# A nanobody against a Chitinophaga DUF4303 protein, swap by swap

Let's begin with a tryptophan. It sits on a helix of our target, a DUF4303 domain-containing protein from Chitinophaga, offering a broad aromatic face near a run of acidic side chains.

Here is the target: MFDEHSQHLRKFLIAINYKGQAYFTVHGMDFTVTDVNINSSKVLLTGQDKWCFFRTKTELAAYIAQADHLWDADNMKEWAKGLDELSKVNAEIDLDFMLTAKDDIDDYYELYNTITFVEDFAEQIDDETMYALTLGSSTVREFFDAAADYFLWKDGDKEMLAIRGPRLLLAINNIYKELEKWIEV

And here is our starting nanobody: EVQLVESGGGVVQPGRSLRLSCAASGFRISYYEMHWVRQAPGKGLEWIGNIYRTGRTNYNPSLKSLVTISRDDSTNTLYLQMNSLRAEDTAIYYCARVDRFFLFSLLGEIPFSWGKGTLVTVSS

Co-folded model of the target and the binder:
């Protein structure tokens, strides 16, 4: 469910919980992507490829207005003009949940959603370590297949998720720790 | 931008085989679950099958013996092989990507990026 401005520009306001604090960032579509190997779904980076979050919606807007390295810059800046403290959040992501998730079906659903967000970041920065922990991880890829079968397609095969979920929980802390090196608040 | 371009359709005789292609751009095809779907004239959408990120495939049981889905990561292309074509296989064939931006589907919608389709006509 998105407002018309966000839907038109394909830029979405995301609330982030990270280390017990609330932040804001943007996730969206880069309309300028022409390379067949580059994902057009992108997150907000600094000029040093750090994943940046801001304490207020106003700070996020100010950053976008002044930045000179943005993907899809004209559309990003147009989107940010409409952003103020009354703007509705389009989605909420709790990164800290990666540290507290349990072997439980509801927790696996939330992890599925959280890791989709992290994978967009990982694909965008194209870093060897983030890739190995996420997009290139057999543990993560197998979890996604099982989660898609159960949550998305409703095939009813809990047994694969029951096997794949605990394997992901063993690996998830390492993903969070690597993310800490990339996040700039 | 994300683009999916299907090709390989056309008029074919019953009993023949046909391979459809879906050229993907704006993303790496191996990072996403991909689907084939078709729509016969005047009918609703019929799911053909999918290929998971691991490469595992799953098929509509009614079509399983007739179709094969594969992908070539080096050319970023998804394929649908169809065998023993019948008149009822006449349809527009679409490829689709399951978007990772799934977070926003509060209504149970599945967020797909769709191609424009390629027409297959099986003419006796």
């Amino acid at each position: 469910m998105f407002d018309e401005h966000s839907q038109h520009l394909r830029k979405f306001l995301i609330a982030i919980n990270y280390k017990g604090q609330a932040y804001f960032t943007v996730h969206g579509m880069d309309f300028t992507v022409t390379d067949v190997n580059i994902n057009s779904s992108k997150v907000l980076l600094t000029g040093q490829d750090k994943w940046c979050f801001f304490r207020t919606k106003t700070e996020l807007a100010a950053y976008i207005a002044q930045a000179d390295h943005l993907w899809d810059a004209d559309n990003m800046k147009e989107w940010a003009k409409g952003l103020d403290e009354l703007s509705k959040v389009n989605a909420e992501i709790d990164l800290d949940f990666m540290l507290t998730a349990k072997d439980d079906i509801d927790d696996y659903y939330e992890l599925y959603n959280t890791i989709t967000f992290v994978e967009d970041f990982a694909e965008q920065i194209d870093d060897e370590t983030m890739y190995a922990l996420t997009l290139g991880s057999s543990t993560v890829r197998e979890f996604f297949d099982a989660a898609a079968d159960y949550f998305l397609w409703k095939d009813g095969d809990k047994e694969m998720l029951a096997i794949r979920g605990p394997r992901l929980l063993l690996a998830i802390n390492n993903i969070y720790k690597e993310l800490e090196k990339w996040i700039e608040v | 931008e994300v683009q999916l371009v299907e090709s390989g359709g056309g008029v074919v005789q019953p009993g023949r085989s046909l391979r459809l292609s879906c050229a993907a751009s704006g993303f790496r095809i191996s990072y996403y679950e991909m689907h084939w779907v078709r729509q016969a004239p005047g009918k609703g959408l019929e799911w053909i099958g999918n290929i998971y990120r691991t490469g595992r495939t799953n098929y509509n049981p009614s079509l399983k013996s007739l179709v094969t889905i594969s992908r070539d990561d080096s050319t970023n292309t998804l394929y649908l092989q169809m065998n023993s074509l019948r008149a009822e296989d006449t349809a527009i064939y679409y490829c689709a990507r399951v978007d990772r931006f799934f977070l926003f589907s509060l209504l149970g919608e599945i967020p797909f990026s769709w191609g424009k389709g390629t027409l297959v006509t099986v003419s006796s």

We number sequentially along each chain, without an antibody scheme, which makes that tryptophan Trp153. The binder meets it with Glu33, Val98 and Ile110. Every structure and outcome here is computed, so treat each as a plausible guess rather than a measurement. Each variant is built on the current lead, our best design so far.

## F27L+Y32L+R100K

Let's talk about F27L+Y32L+R100K. It is predicted to hurt binding badly. In the starting binder, CDR3's Arg100 forms salt bridges with target Asp120 and Glu123, while CDR1's Phe27 and Tyr32 make little or no contact. Lysine may not replace those bridges, but the variant has no reliable pose to check.

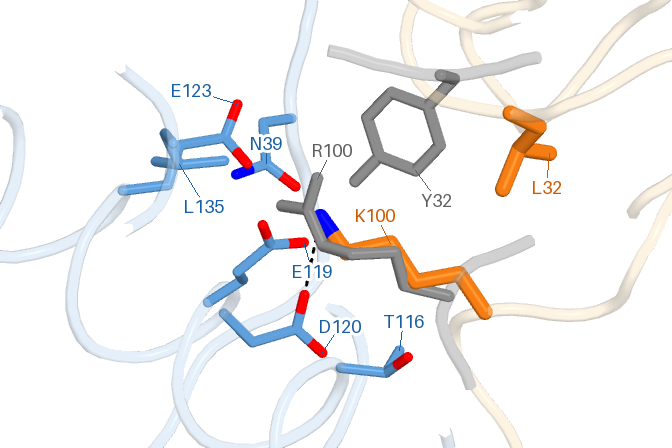
R100K and Y32L near target Asp120 and Glu123, with old side chains gray, new ones orange and target residues blue. The close-ups each come from a single predicted structure, whose polar contacts are dashed; the discussion ignores those that don't recur across predictions.

## Y52K+F101I+F102N

The predicted affinity of Y52K+F101I+F102N comes out far ahead, making it the current lead. In CDR2, Lys52 turns a hydrogen bond with target Asp149 into a salt bridge. In CDR3, two scarcely engaged phenylalanines give way to Ile101, against target Tyr112 and Leu152, and Asn102, which meets target His27 and Phe117 and hydrogen-bonds to Asp120. Charge pairing and closer fit could both contribute.

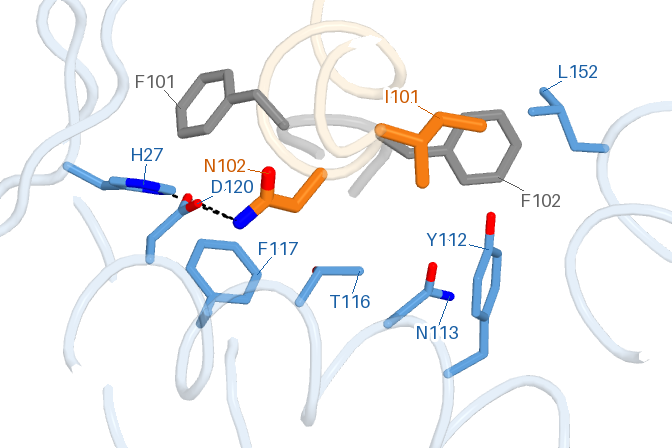
F102N and F101I among target His27, Tyr112, Phe117, Asp120 and Leu152.

## R97N+R100N+L107F

Introduced into CDR3, R97N+R100N+L107F is a large predicted setback. In the lead, Arg97 hydrogen-bonds to the backbone of target Asn39, Arg100 holds its acidic partners, and Leu107 only grazes the target. Short, neutral asparagines probably cannot do the arginines' work, though the new pose is too uncertain to tell.

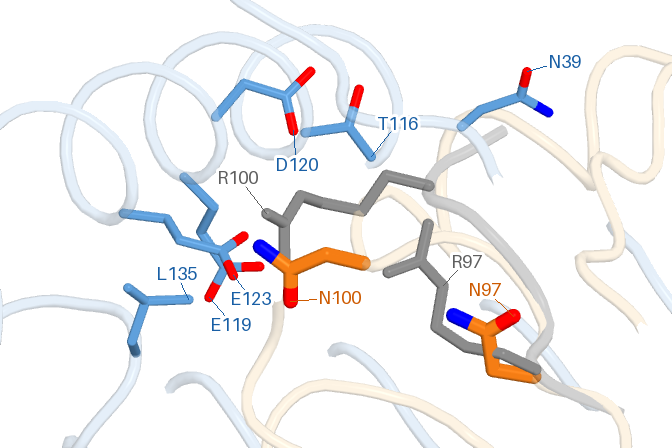
R100N and R97N, overlaid on the earlier pose, near target Asn39, Asp120 and Glu123.

## T54N+L107Y

In the prediction, T54N+L107Y appears to compromise binding. Tyr107 gains contacts, including target Phe12 and His27, but the binder's Leu103 loses those same partners. In CDR2, Asn54 gives up threonine's side-chain hydrogen bond to target Asp145 and some packing. The losses seem to outweigh the gains.

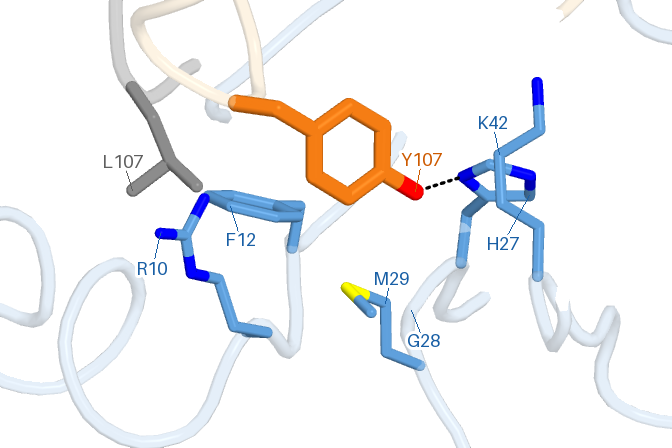
L107Y, with the old binder overlaid on the new pose, near target Arg10, Phe12 and His27.

## Y32N+V98L+N102S

The modelled binding outcome for Y32N+V98L+N102S is a heavy loss. Leu98 keeps target Trp153 and adds Leu152. However, Asn32 drops tyrosine's hydrogen bond to target Glu123, and Ser102 drops asparagine's to Asp120. Shorter side chains may leave those acids less well served.

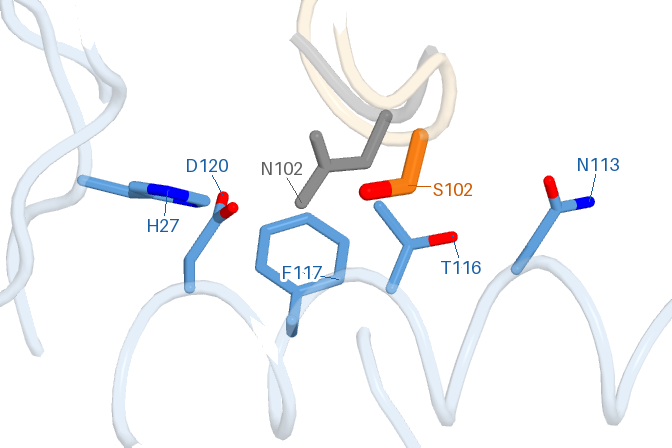
N102S beside target Asn113, Thr116, Phe117 and Asp120.

## R56Y+R100K+L106I

Now consider R56Y+R100K+L106I. It is predicted to hurt binding. Lys100 keeps the salt bridge to target Glu123 but loses Asp120, suggesting that arginine's broad charged tip spans the pair better. Binder position 56 makes little contact either way, while Ile106 reaches target Phe12 as the binder's Leu103 leaves it.

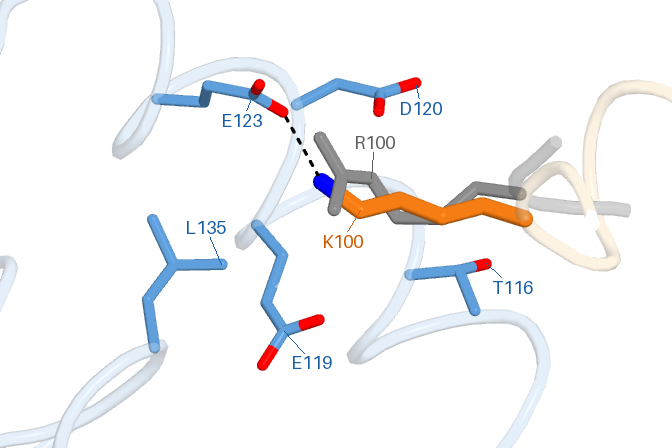
R100K facing target Glu119, Asp120 and Glu123.

## D99L

The computed affinity of D99L comes out about even, so we keep the lead. This CDR3 swap exchanges a hydrogen bond to target Asn39 for packing against Ile38, and other binder residues find hydrogen bonds nearby. That target loop apparently accepts either arrangement.

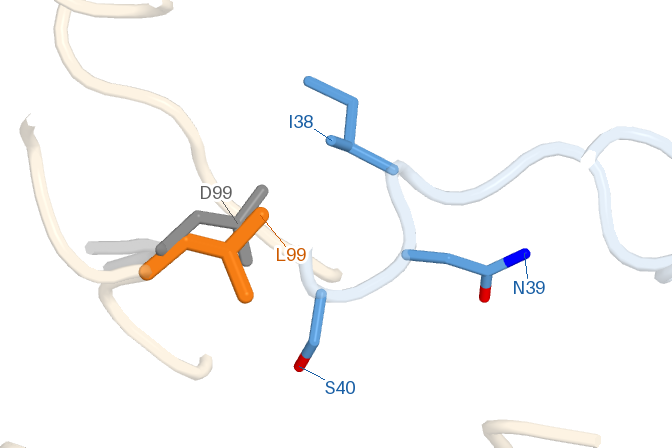
D99L beside target Ile38, Asn39 and Ser40.

## R56K+R100Y

Introduced into the lead, R56K+R100Y is a major setback for predicted binding. Lys56 finds no lasting partner. Tyr100 rests against target Phe144 but forfeits the salt bridges, and its binder neighbors Ile101 and Asn102 lose contacts too. A neutral ring seems a poor match for this acidic patch.

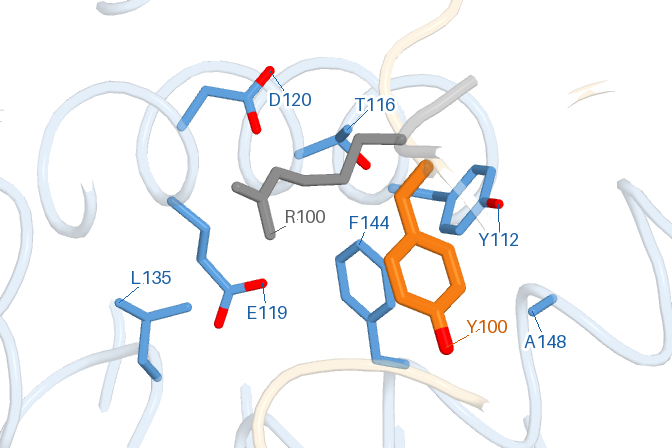
R100Y among target Glu119, Asp120 and Phe144.

## L103V

As modelled, L103V appears to compromise binding severely. In CDR3, Leu103 touches target Phe12 and His27, whereas valine touches Phe12 and Ile14. The shorter, beta-branched side chain may fit these strands less well, but the contacts don't explain so large a drop.

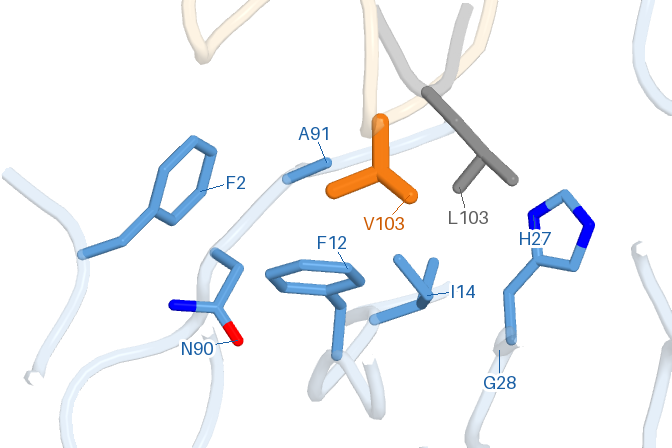
L103V near target Phe12, Ile14 and His27.

## F104Q

The predicted outcome for F104Q is a wash, and the lead stays. CDR3's Phe104 lies against target Met29 and Asn39, while glutamine just brushes Asn39. That aromatic packing seems dispensable.

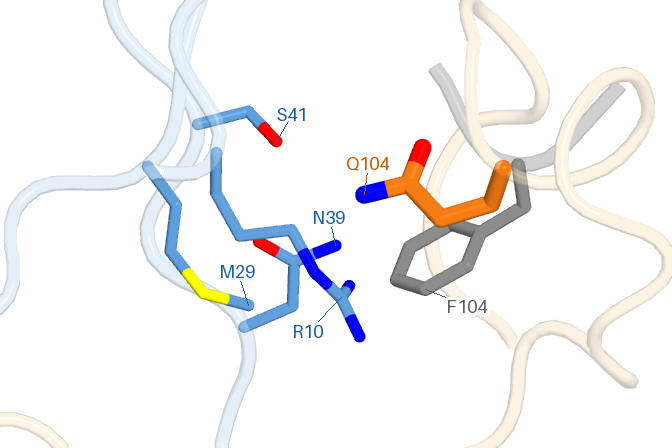
F104Q beside target Met29 and Asn39.

## R97H

Let's turn to R97H. It is expected to hurt binding greatly. Histidine loses arginine's hydrogen bond to the target's Asn39 backbone, and the binder shifts. Although new contacts form, its Tyr31 leaves target Glu123, Tyr131 and Leu135. Arginine's reach may help set the whole orientation.

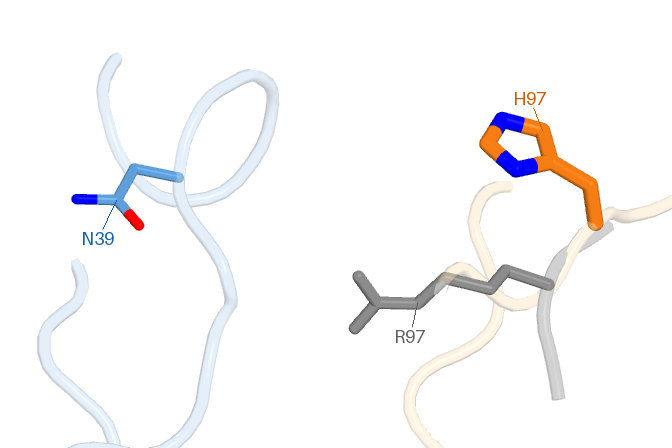
R97H next to target Asn39.

## S105L+S113M

The predicted affinity of S105L+S113M comes out ahead, and we carry both swaps forward. CDR3's Ser105 has no stable partner, but leucine nestles among target Phe2, Ile14, Ala91 and Phe117. The binder's Met113 gives up serine's contacts with target Ile38 and Asn39. Filling the hydrophobic pocket plausibly pays for that, though neither swap is tested alone.

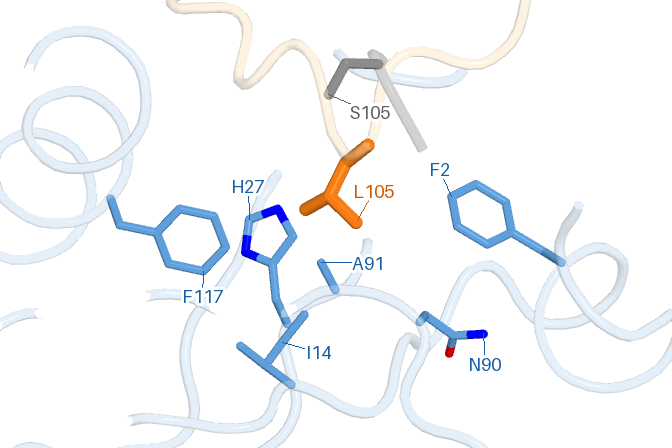
S105L among target Phe2, Ile14, Ala91 and Phe117.

## S30D+R100F+F112Q

Introduced into this lead, S30D+R100F+F112Q is a large predicted setback. CDR1's Asp30 gains a salt bridge with target Arg141. But Phe100 abandons the acids for a hydrophobic surface, Gln112 loses phenylalanine's contact with target Trp153, and the pose moves. The new charge pair apparently cannot compensate.

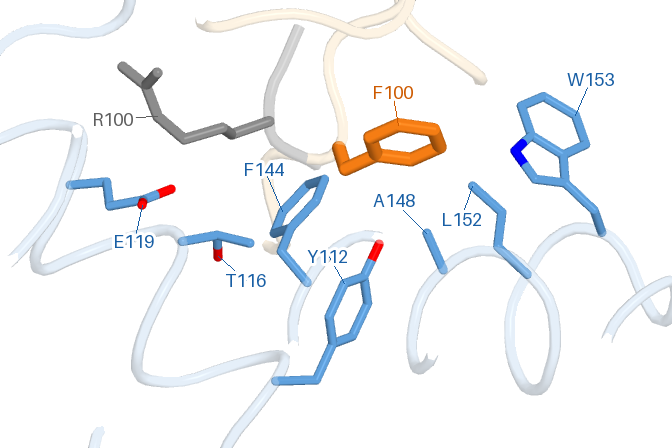
R100F near target Phe144, Ala148, Leu152 and Trp153.

## F104E

By the calculation, F104E appears to boost binding, and it joins the current lead. The binder's Phe104 by now lies against target Tyr109 and Asn113, and glutamate instead hydrogen-bonds to Tyr109. A carboxylate is a good partner for a tyrosine hydroxyl, which may explain the gain. Glutamine was tried with different surroundings, so we can't single out charge.

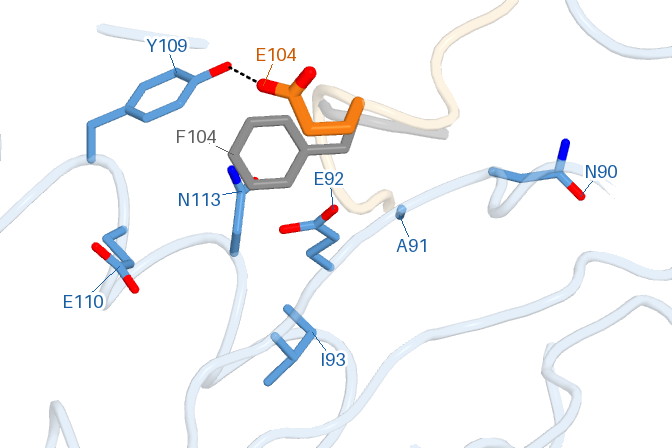
F104E beside target Tyr109 and Asn113.

## R53K+F112L

The computed binding outcome for R53K+F112L is a loss. In CDR2, Lys53 preserves arginine's salt bridge with target Glu119, while in CDR3, Leu112 lets go of target Trp153. The missing aromatic contact is a reasonable suspect, but the swaps come together.

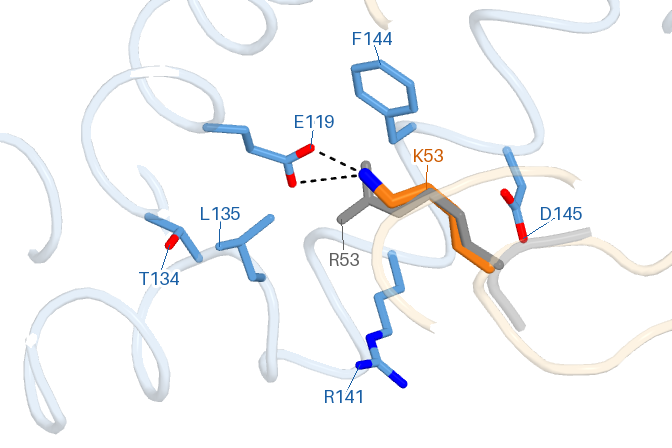
R53K among target Glu119, Arg141, Phe144 and Asp145.

## Y31W+R97L+L106I

Let's look at Y31W+R97L+L106I. It is predicted to weaken binding. Trp31 keeps tyrosine's target partners, and position 106 remains marginal. Leu97 cannot hydrogen-bond to target Asn39 as arginine does, a possible cause that agrees with R97H.

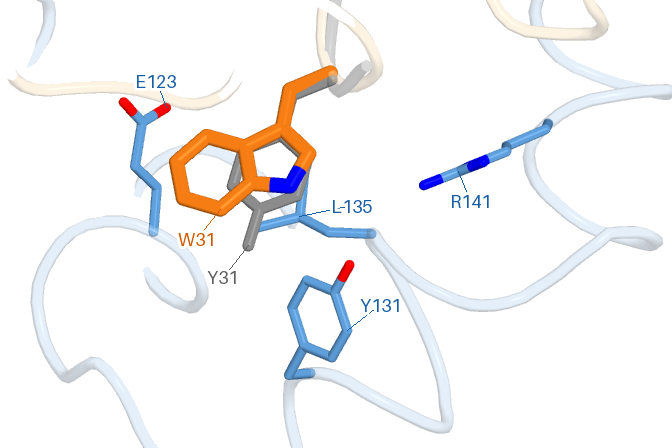
Y31W against target Glu123, Tyr131 and Leu135.

## Y52K+F101I+F102N+F104E+S105L+S113M

These swaps make our best design, predicted to bind far better than the start, with a confidently modelled interface.

Here is its sequence: EVQLVESGGGVVQPGRSLRLSCAASGFRISYYEMHWVRQAPGKGLEWIGNIKRTGRTNYNPSLKSLVTISRDDSTNTLYLQMNSLRAEDTAIYYCARVDRINLELLLGEIPFMWGKGTLVTVSS

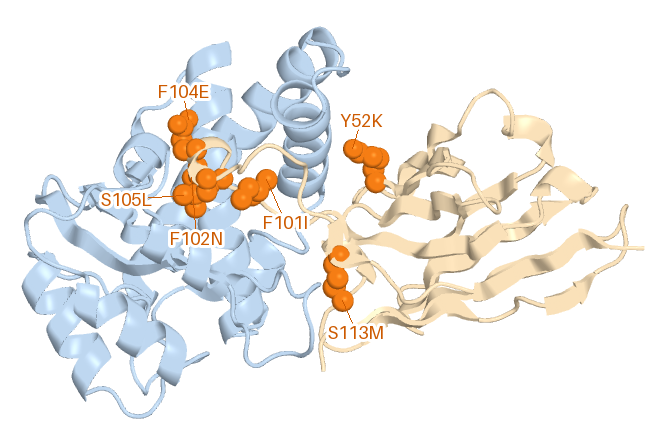
The whole final complex, with the target pale blue, the binder pale orange and side chains changed from the start as orange spheres.

So what does this target want? The predictions favor positive side chains facing its acidic helices: binder Arg100 for Asp120 and Glu123, Lys52 for Asp149, and Arg53 for Glu119. They favor hydrogen bonds from binder Arg97, Glu104, Tyr32 and Thr54 to target Asn39, Tyr109, Glu123 and Asp145, respectively. For the hydrophobic surfaces, they favor leucines at binder positions 103 and 105, and Phe112 against the target tryptophan where we began.

On the evidence of single swaps, they argue against valine at binder position 103 and histidine at 97. Every variant replacing Arg100 also fares worse, though always alongside other swaps. And they suggest caution whenever new packing comes at the price of an existing salt bridge.